# Swapping side chains on a minibinder for a VOC family protein

The target is a VOC family protein from Micropruina sp., or possibly one domain of it: MQLHHVQVIMPTGGDDGARAFWRDAVGLTEVTPPPELAGRPVRWFRAFDSSGAITLEVHVLADEQFVPARMAHPAILVDSVATLETLGERIASAGFELSWAQRTSFAGYQRFHCWDAFGNRVEVMTPTQ

The starting binder has 63 residues: SEVDIFRAPSYKEAEAAVKRFLARHYSSPAEQERNGGFFMRRDGDEFVAILPRTPELALRMLR

Folding the sequences together gives this model.
Amino acid sequence: MQLHHVQVIMPTGGDDGARAFWRDAVGLTEVTPPPELAGRPVRWFRAFDSSGAITLEVHVLADEQFVPARMAHPAILVDSVATLETLGERIASAGFELSWAQRTSFAGYQRFHCWDAFGNRVEVMTPTQ
Amino acid sequence: SEVDIFRAPSYKEAEAAVKRFLARHYSSPAEQERNGGFFMRRDGDEFVAILPRTPELALRMLR
């Protein structure tokens, strides 16, 4: 089994906040959803490897009743501690809250937690072995 | 409730201030790592690093 995508929720009208976090800070590419899904209040973001294969897909769906989950979150793998630190600095510099408080509490990894424009929790991590 | 706060005009400077503080209180990298978990926020044109005090750090600060 593989994870195909993760869906994250935003308030109605949150498109620019979703782009600021996923496209501009995290560095994903915004893509157009398939035509059969046109008109849904959703933004799609992707990461690609060097061969052009999709390695991560995030859907940010607008919901008028949105309340951020306190604990539920995706965890995103990156390829090195150097990448982790560069990404953490970029996310924090963009104005998003970031925590190193749990950096080493998961054996075999380093990680940070951050929160998007709407309070959604996101984990970013790398293997250290 | 007990935190140490470090303000600087850049992420790197705020992070460096946390690291210098930990180096003053701990001699080993392992001690610095396990006690060095901090939050980073922006406040206007400044970066604010917030270092929660662990029980180990609190005891060392009494010395």
């Amino acid at each position: 089994m593989q994870l195909h995508h993760v869906q994250v929720i935003m308030p109605t009208g949150g498109d620019d906040g979703a782009r600021a976090f996923w496209r501009d800070a995290v560095g994903l590419t915004e893509v157009t959803p398939p035509p059969e899904l046109a008109g849904r209040p959703v933004r799609w973001f992707r990461a690609f490897d060097s061969s052009g294969a999709i390695t991560l897909e995030v859907h940010v769906l607008a919901d008028e009743q949105f309340v951020p989950a306190r604990m539920a979150h995706p965890a995103i793998l990156v390829d090195s501690v150097a990448t982790l630190e560069t990404l953490g600095e970029r996310i924090a510099s963009a104005g998003f809250e970031l925590s190193w408080a749990q950096r080493t509490s998961f054996a075999g990894y380093q990680r940070f937690h951050c929160w998007d424009a709407f309070g959604n929790r996101v984990e970013v991590m790398t293997p250290t072995q | 409730s007990e935190v140490d706060i470090f303000r600087a005009p850049s992420y790197k400077e705020a992070e460096a201030a946390v690291k210098r503080f930990l180096a003053r209180h701990y001699s080993s990298p392992a001690e610095q790592e396990r006690n060095g978990g901090f939050f980073m926020r922006r406040d206007g044109d400044e970066f604010v690093a917030i270092l929660p005090r662990t029980p180990e750090l609190a005891l060392r600060m009494l010395r």

The site centers on a target loop running from Gly95 to Thr104 and a neighboring helix bearing Glu89, Ala92 and Ser93. The binder's Phe38 and Met40 make backbone hydrogen bonds to the loop's Trp100 and Leu98, while its first helix brings Tyr11 and Lys12 against the target helix. Every residue named here with a number of 70 or above belongs to the target, and the rest belong to the binder.

All structures and binding effects here are computed predictions, not measurements. Each candidate is built from the best design so far, the incumbent, and compared with it.

## A23E/F38I

How would A23E/F38I change the interaction with the target? It is predicted to strengthen it, and both swaps carry forward. In a binder loop, Ile38 keeps phenylalanine's backbone hydrogen bond and packing with Trp100. Position 23, in the first helix, has no lasting target contact before or after. Elsewhere, Met61 reaches Arg70 and Leu62 meets Gln102. This candidate alone cannot tell us which swap helps.

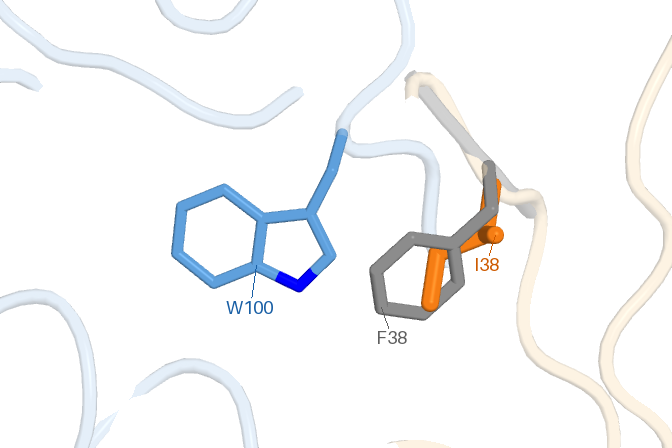
F38I beside Trp100, with the old side chain in gray, the new one in orange and target residues in blue. Here and below, any dashes link polar atoms that lie close in one sampled model; the description keeps to bonds found in a majority of the models.

## M61E

Does M61E improve complementarity at the interface? No, predicted binding worsens sharply. Met61, in the third helix, has a backbone hydrogen bond with Arg70 that glutamate loses, and Leu62 and Arg63 lose backbone bonds too. Replacing an oily side chain with a charge may unsettle this end of the binder.

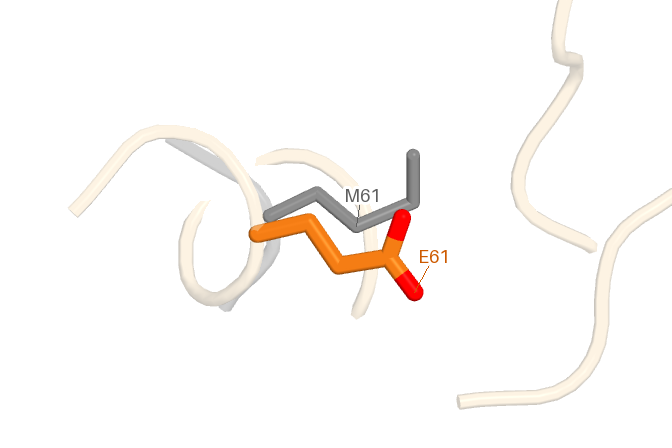
M61E, with no target residue near enough to draw.

## I38F

If you were ordering the I38F variant, should you expect better or worse binding? Better, by prediction, and it becomes the incumbent. Both residues bond to Trp100 through the backbone, but a flat ring plausibly fits tryptophan better. Leu62 also gains His113, and Arg63 forms a salt bridge with Glu97.

Only A23E now differs from the start, so it earns the credit for the net gain, though no direct contact explains why.

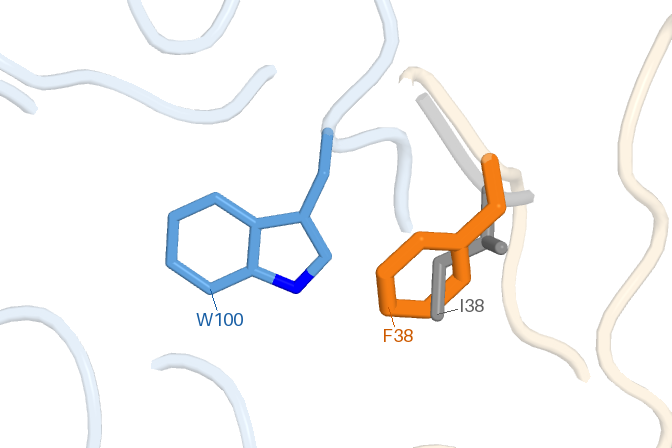
I38F next to the target's Trp100.

## I50T

What would I50T do to the interaction? It would greatly weaken it, the model predicts. Neither residue at this third-strand position holds a target contact, yet Leu62 loses His113 and Trp115 on a target strand. A smaller, polar side chain may undermine the internal packing that positions the binder's last helix.

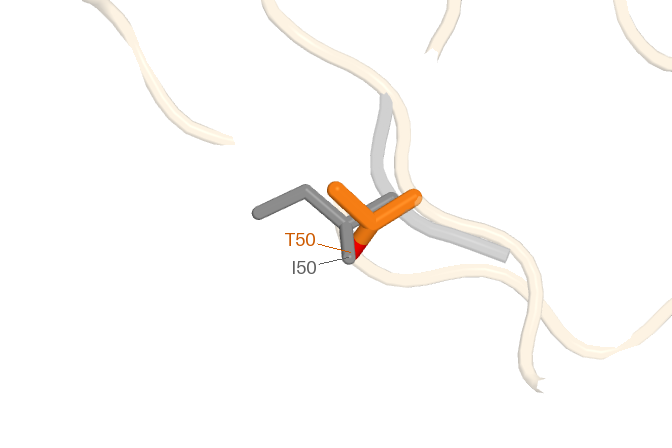
I50T, with no target residue within drawing range.

## A58L

Does A58L make for a better fit? No, computed binding falls steeply. Ala58, in the third helix, only grazes Ala101, and leucine makes no stable contact. Leu62 again leaves His113 and Trp115, suggesting that the extra bulk displaces the helix.

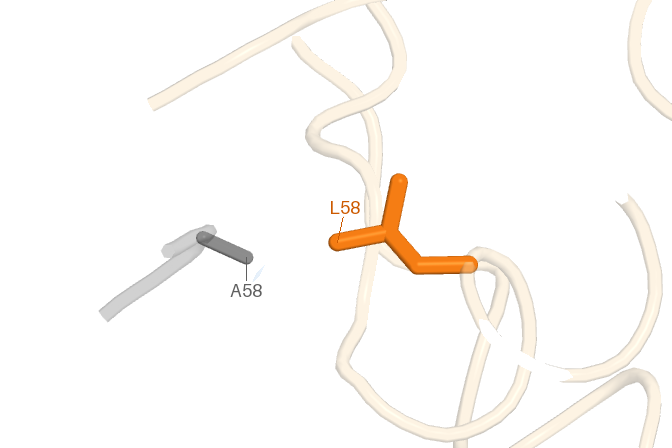
A58L, with the old binder overlaid on the new pose and no target residue close enough to show.

## F39N/L62T

Would the F39N/L62T variant bind better or worse than the incumbent? Worse; predicted binding drops. On the second strand, Phe39 lies against Ser99 and Ala101, whereas asparagine hydrogen-bonds to Ser99 and loses Ala101. Thr62 touches Gln102 in place of His113 and Trp115. Both swaps shed nonpolar surface, and either could be responsible.

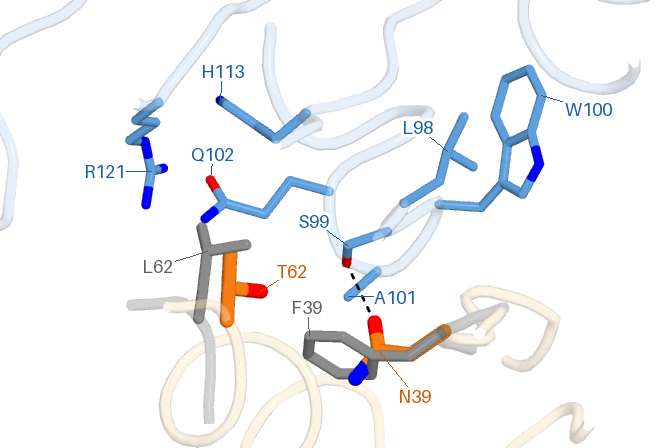
F39N and L62T among target residues including Ser99, Ala101, Gln102 and His113.

## Y11I/R41L

How would Y11I/R41L affect the interaction? It is predicted to weaken it considerably. Ile11 keeps tyrosine's contacts with Glu89 and Ala92 and adds Ser93, but cannot hydrogen-bond to Trp100. On the second strand, Leu41 still touches Glu97, though without arginine's complementary charge. The two effects cannot be separated here.

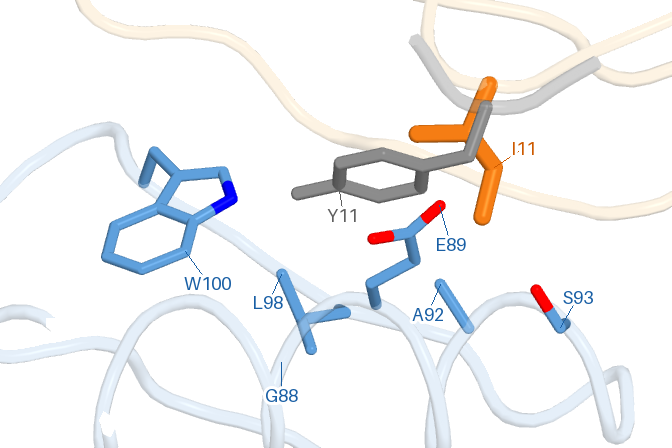
Y11I near the target's Glu89, Ala92, Ser93 and Trp100.

## G37L

Does G37L improve the match between the surfaces? No, modelled binding is far worse. Gly37, in the loop just before Phe38, brushes Trp100 and Ala101. Leucine rests against Ala101, but Glu33 loses its packing with Thr104, Arg42 its bond to Ser93 and Leu62 its contact with His113. The loop may need glycine's small size or backbone freedom.

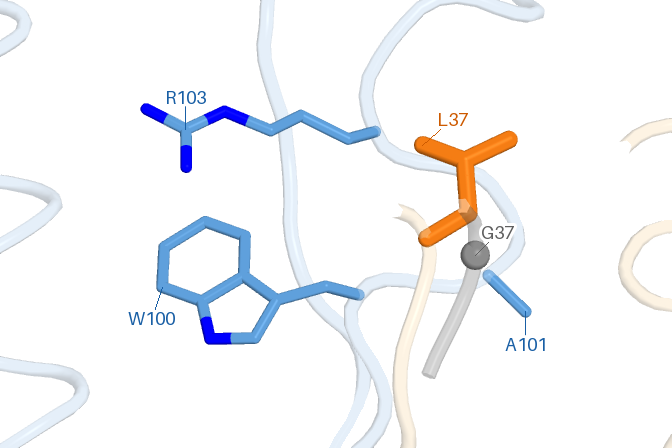
G37L alongside the target's Trp100, Ala101 and Arg103.

## L62A

Is the L62A variant a better or worse one to order? Much worse, according to the prediction. Leucine lies against His113 and Trp115, while alanine keeps no target contact, and neighboring Arg63 loses Glu97 and Trp115. A methyl group seems too short to reach this aromatic patch.

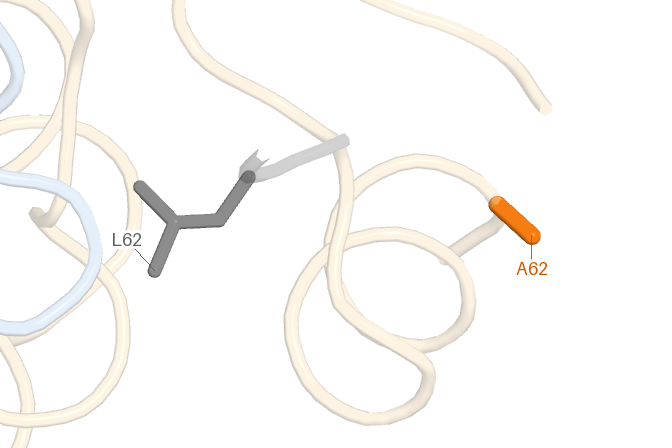
L62A, with the old binder superimposed on the new pose and no target residue near enough to appear.

## F47Y

How would F47Y change the interaction? It likely wouldn't, in the model, so Phe47 stays. This third-strand ring sits against Ser93, and tyrosine adds a hydrogen bond to it. Meanwhile Leu62 gains Gln102 and Arg121 as Arg63 loses Glu97 and Trp115. The new bond may merely replace one with water.

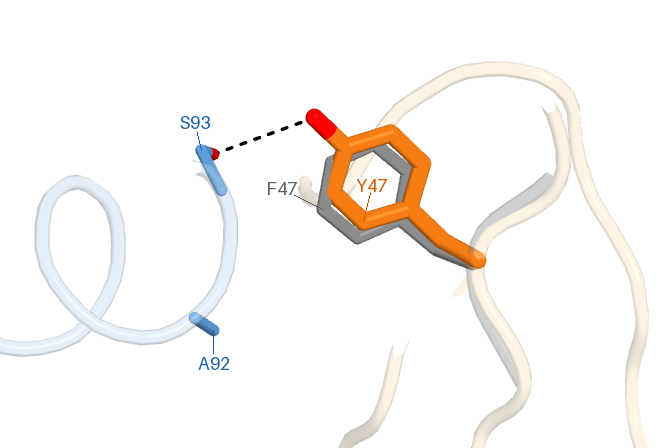
F47Y beside the target's Ala92 and Ser93.

## Y11F

Does Y11F improve complementarity? No, predicted binding worsens greatly. The model cannot place this candidate reliably, so its contacts are unknown. The swap removes only the hydroxyl, which suggests that Tyr11's hydrogen bond to Trp100 matters beyond its ring's contact with Glu89 and Ala92.

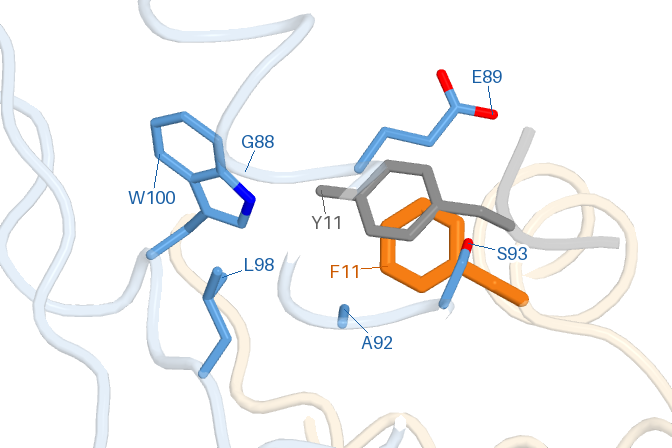
Y11F with target residues including Glu89, Ala92 and Trp100.

## E33F

Should you expect the E33F variant to bind better or worse? Better; computed binding improves, and this is the new incumbent. Glu33, in the second helix, touches and hydrogen-bonds to Thr104. Phenylalanine gives up the bond but covers both Arg103 and Thr104, and an aromatic face can pair well with arginine.

Leu62 also gains Gln102 and Arg121 while Arg63 lets go of Glu97 and Trp115. The same shift accompanies F47Y without benefit, so the new ring is the likelier cause.

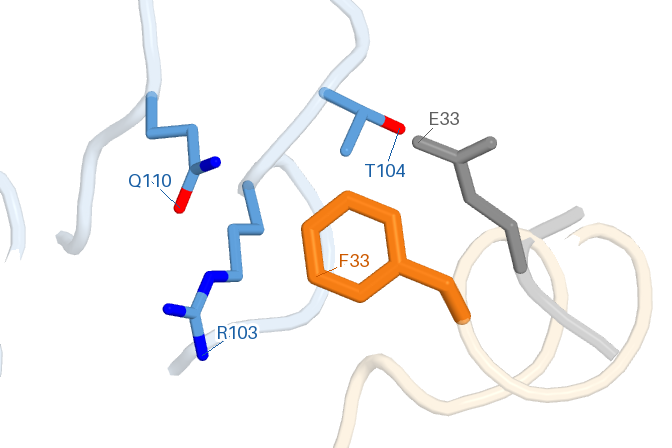
E33F near the target's Arg103, Thr104 and Gln110.

## Y11S

What would Y11S do to the interaction? Predicted binding hardly changes, and Tyr11 stays. Serine keeps Ala92, loses Glu89 and hydrogen-bonds to Ser93 instead of Trp100. Lys12's packing with Glu89 and Arg42's bond to Ser93 also go. Apparently the large ring is dispensable if a hydroxyl still finds a partner.

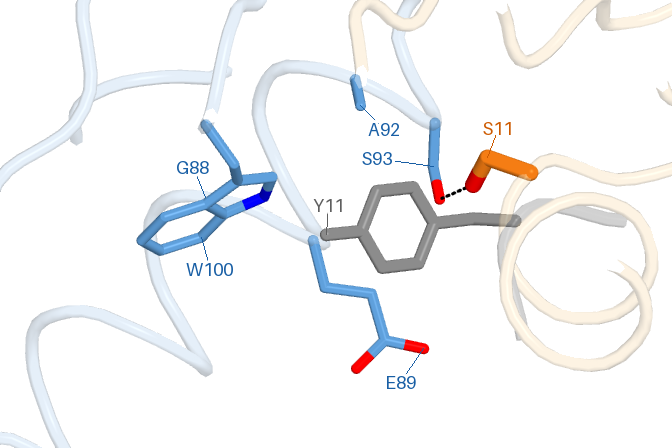
Y11S among the target's Glu89, Ala92, Ser93 and Trp100.

## Y11I

Does Y11I on its own improve the fit? No, predicted binding is far worse, with no trustworthy pose from which to read contacts. Like phenylalanine, isoleucine has no hydroxyl to offer Trp100 or Ser93. That supports the inference that position 11 needs a hydrogen-bonding side chain.

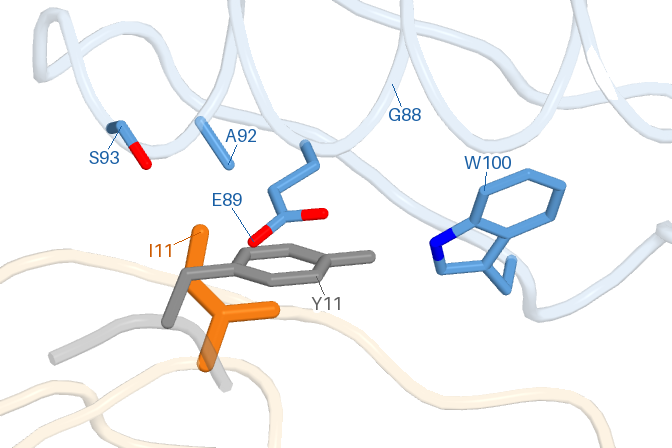
Y11I shown with the target's Glu89, Ala92, Ser93 and Trp100.

## G37P

Would ordering G37P get you a better or worse binder? A much worse one, by prediction. Proline presses against Ala101, which glycine only skims, but Met40 loses Ala92, and Leu62 loses Trp115 and its backbone bond with Arg121. As with leucine, a side chain here seems to disturb the wider interface.

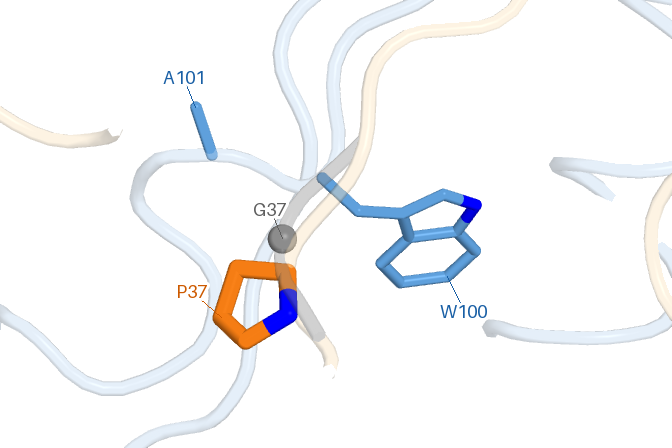
G37P next to the target's Trp100 and Ala101.

## L59F

How would L59F alter the interaction? It is expected to weaken it. Either residue at this third-helix position makes only glancing contact with Gln102. Arg63 regains its salt bridge with Glu97 and takes over from Leu62 in bonding to Arg121. These contacts don't clearly explain the decline.

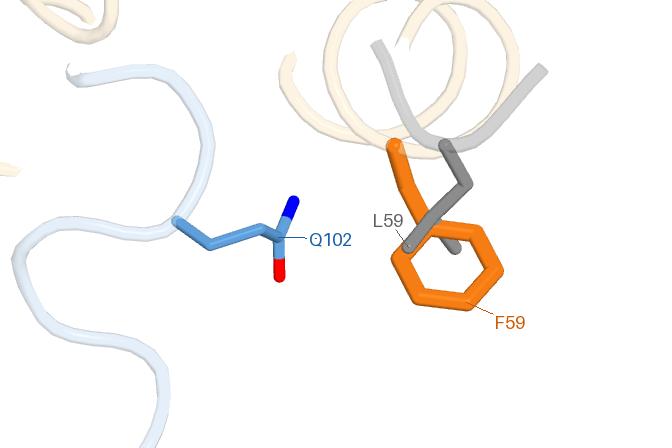
L59F beside the target's Gln102.

## G37L/F38V

Does G37L/F38V improve complementarity? No, modelled binding worsens sharply, and the pose is too uncertain to interpret. The swaps remove the loop's glycine and the ring that lies against Trp100. G37L alone was already very damaging in an earlier incumbent, so valine's share is unknown.

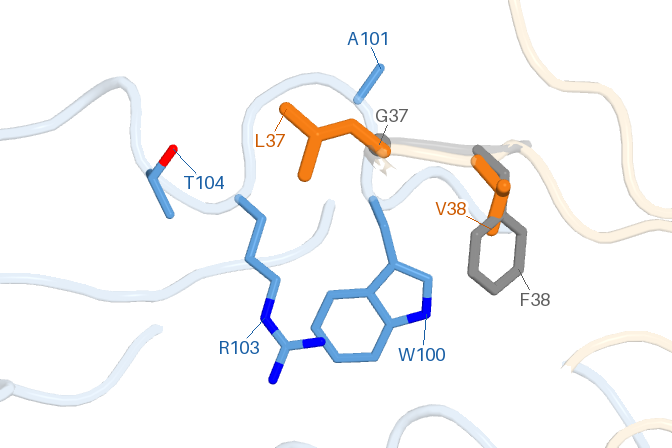
G37L and F38V with the target's Trp100, Ala101, Arg103 and Thr104.

## K12R

Does the K12R variant promise better or worse binding? Neither; the prediction is about the same, and Lys12 stays. From the first helix, both side chains lie against Glu89 and form a salt bridge with it. Either long, positive residue appears to suit this carboxylate.

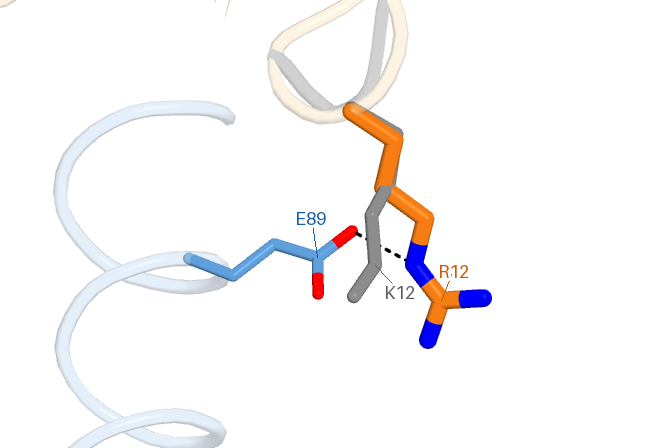
K12R next to the target's Glu89.

## F38Y/L62F

How would F38Y/L62F change the interaction? It would weaken it greatly, the model says. Tyr38 keeps the backbone bond and packing with Trp100. Phe62 retains Gln102, His113 and Trp115 and adds Ser99, but lies against Arg121 without leucine's backbone bond. Crowding at 62 or an awkward hydroxyl at 38 could be the cause; the pair doesn't reveal which.

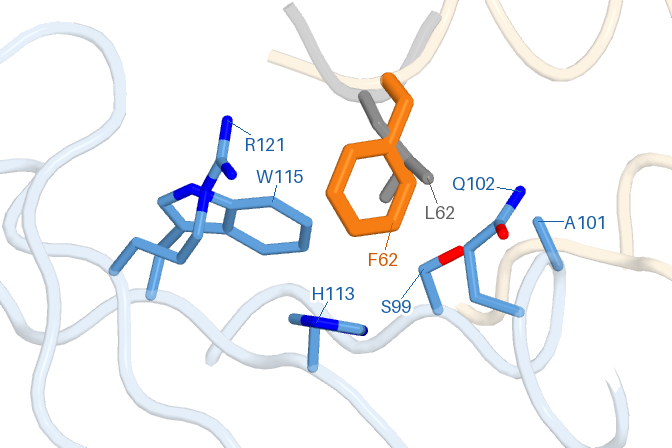
L62F among target residues including Ser99, Gln102, His113, Trp115 and Arg121.

## The final design

The best design carries A23E/E33F, has a confidently modelled interface and is predicted to bind far better than the start: SEVDIFRAPSYKEAEAAVKRFLERHYSSPAEQFRNGGFFMRRDGDEFVAILPRTPELALRMLR

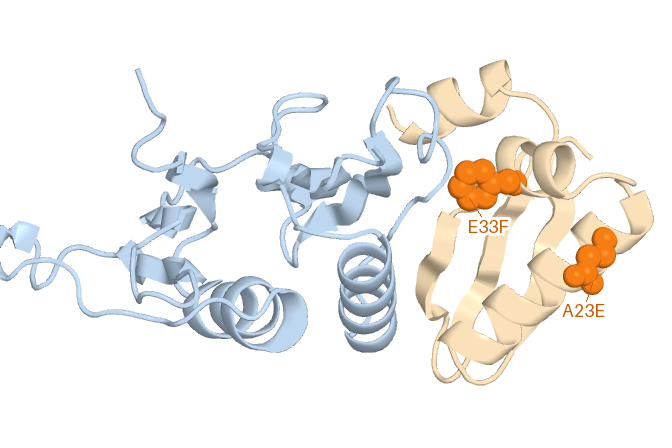
The final complex, with the target in pale blue, the binder in pale orange and the A23E and E33F side chains as orange spheres.

## What this target wants

The predictions favor a binder that follows the target loop, with backbone hydrogen bonds from positions 38 and 40 to Trp100 and Leu98. Phenylalanine is preferred over isoleucine at 38 and over glutamate at 33, where it covers Arg103 and Thr104. Phe39 against Ser99 and Ala101, and Arg41 paired with Glu97, complete this stretch, though neither is tested alone.

At the target helix, the predictions favor a hydroxyl at 11, from tyrosine or serine. Lysine or arginine at 12 suits Glu89, and phenylalanine or tyrosine at 47 suits Ser93, near Arg42's bond to that residue's backbone. Against His113 and Trp115, leucine is the best residue tried at 62. Away from the interface, Glu23 and Ile50 are worth keeping.

The changes to avoid, on these predictions, are purely nonpolar residues at 11, leucine or proline in place of Gly37, extra bulk at 58 or 59, glutamate at 61 and trimming Leu62 to alanine. An added contact is not enough on its own, since several candidates gain one and are still predicted to bind worse.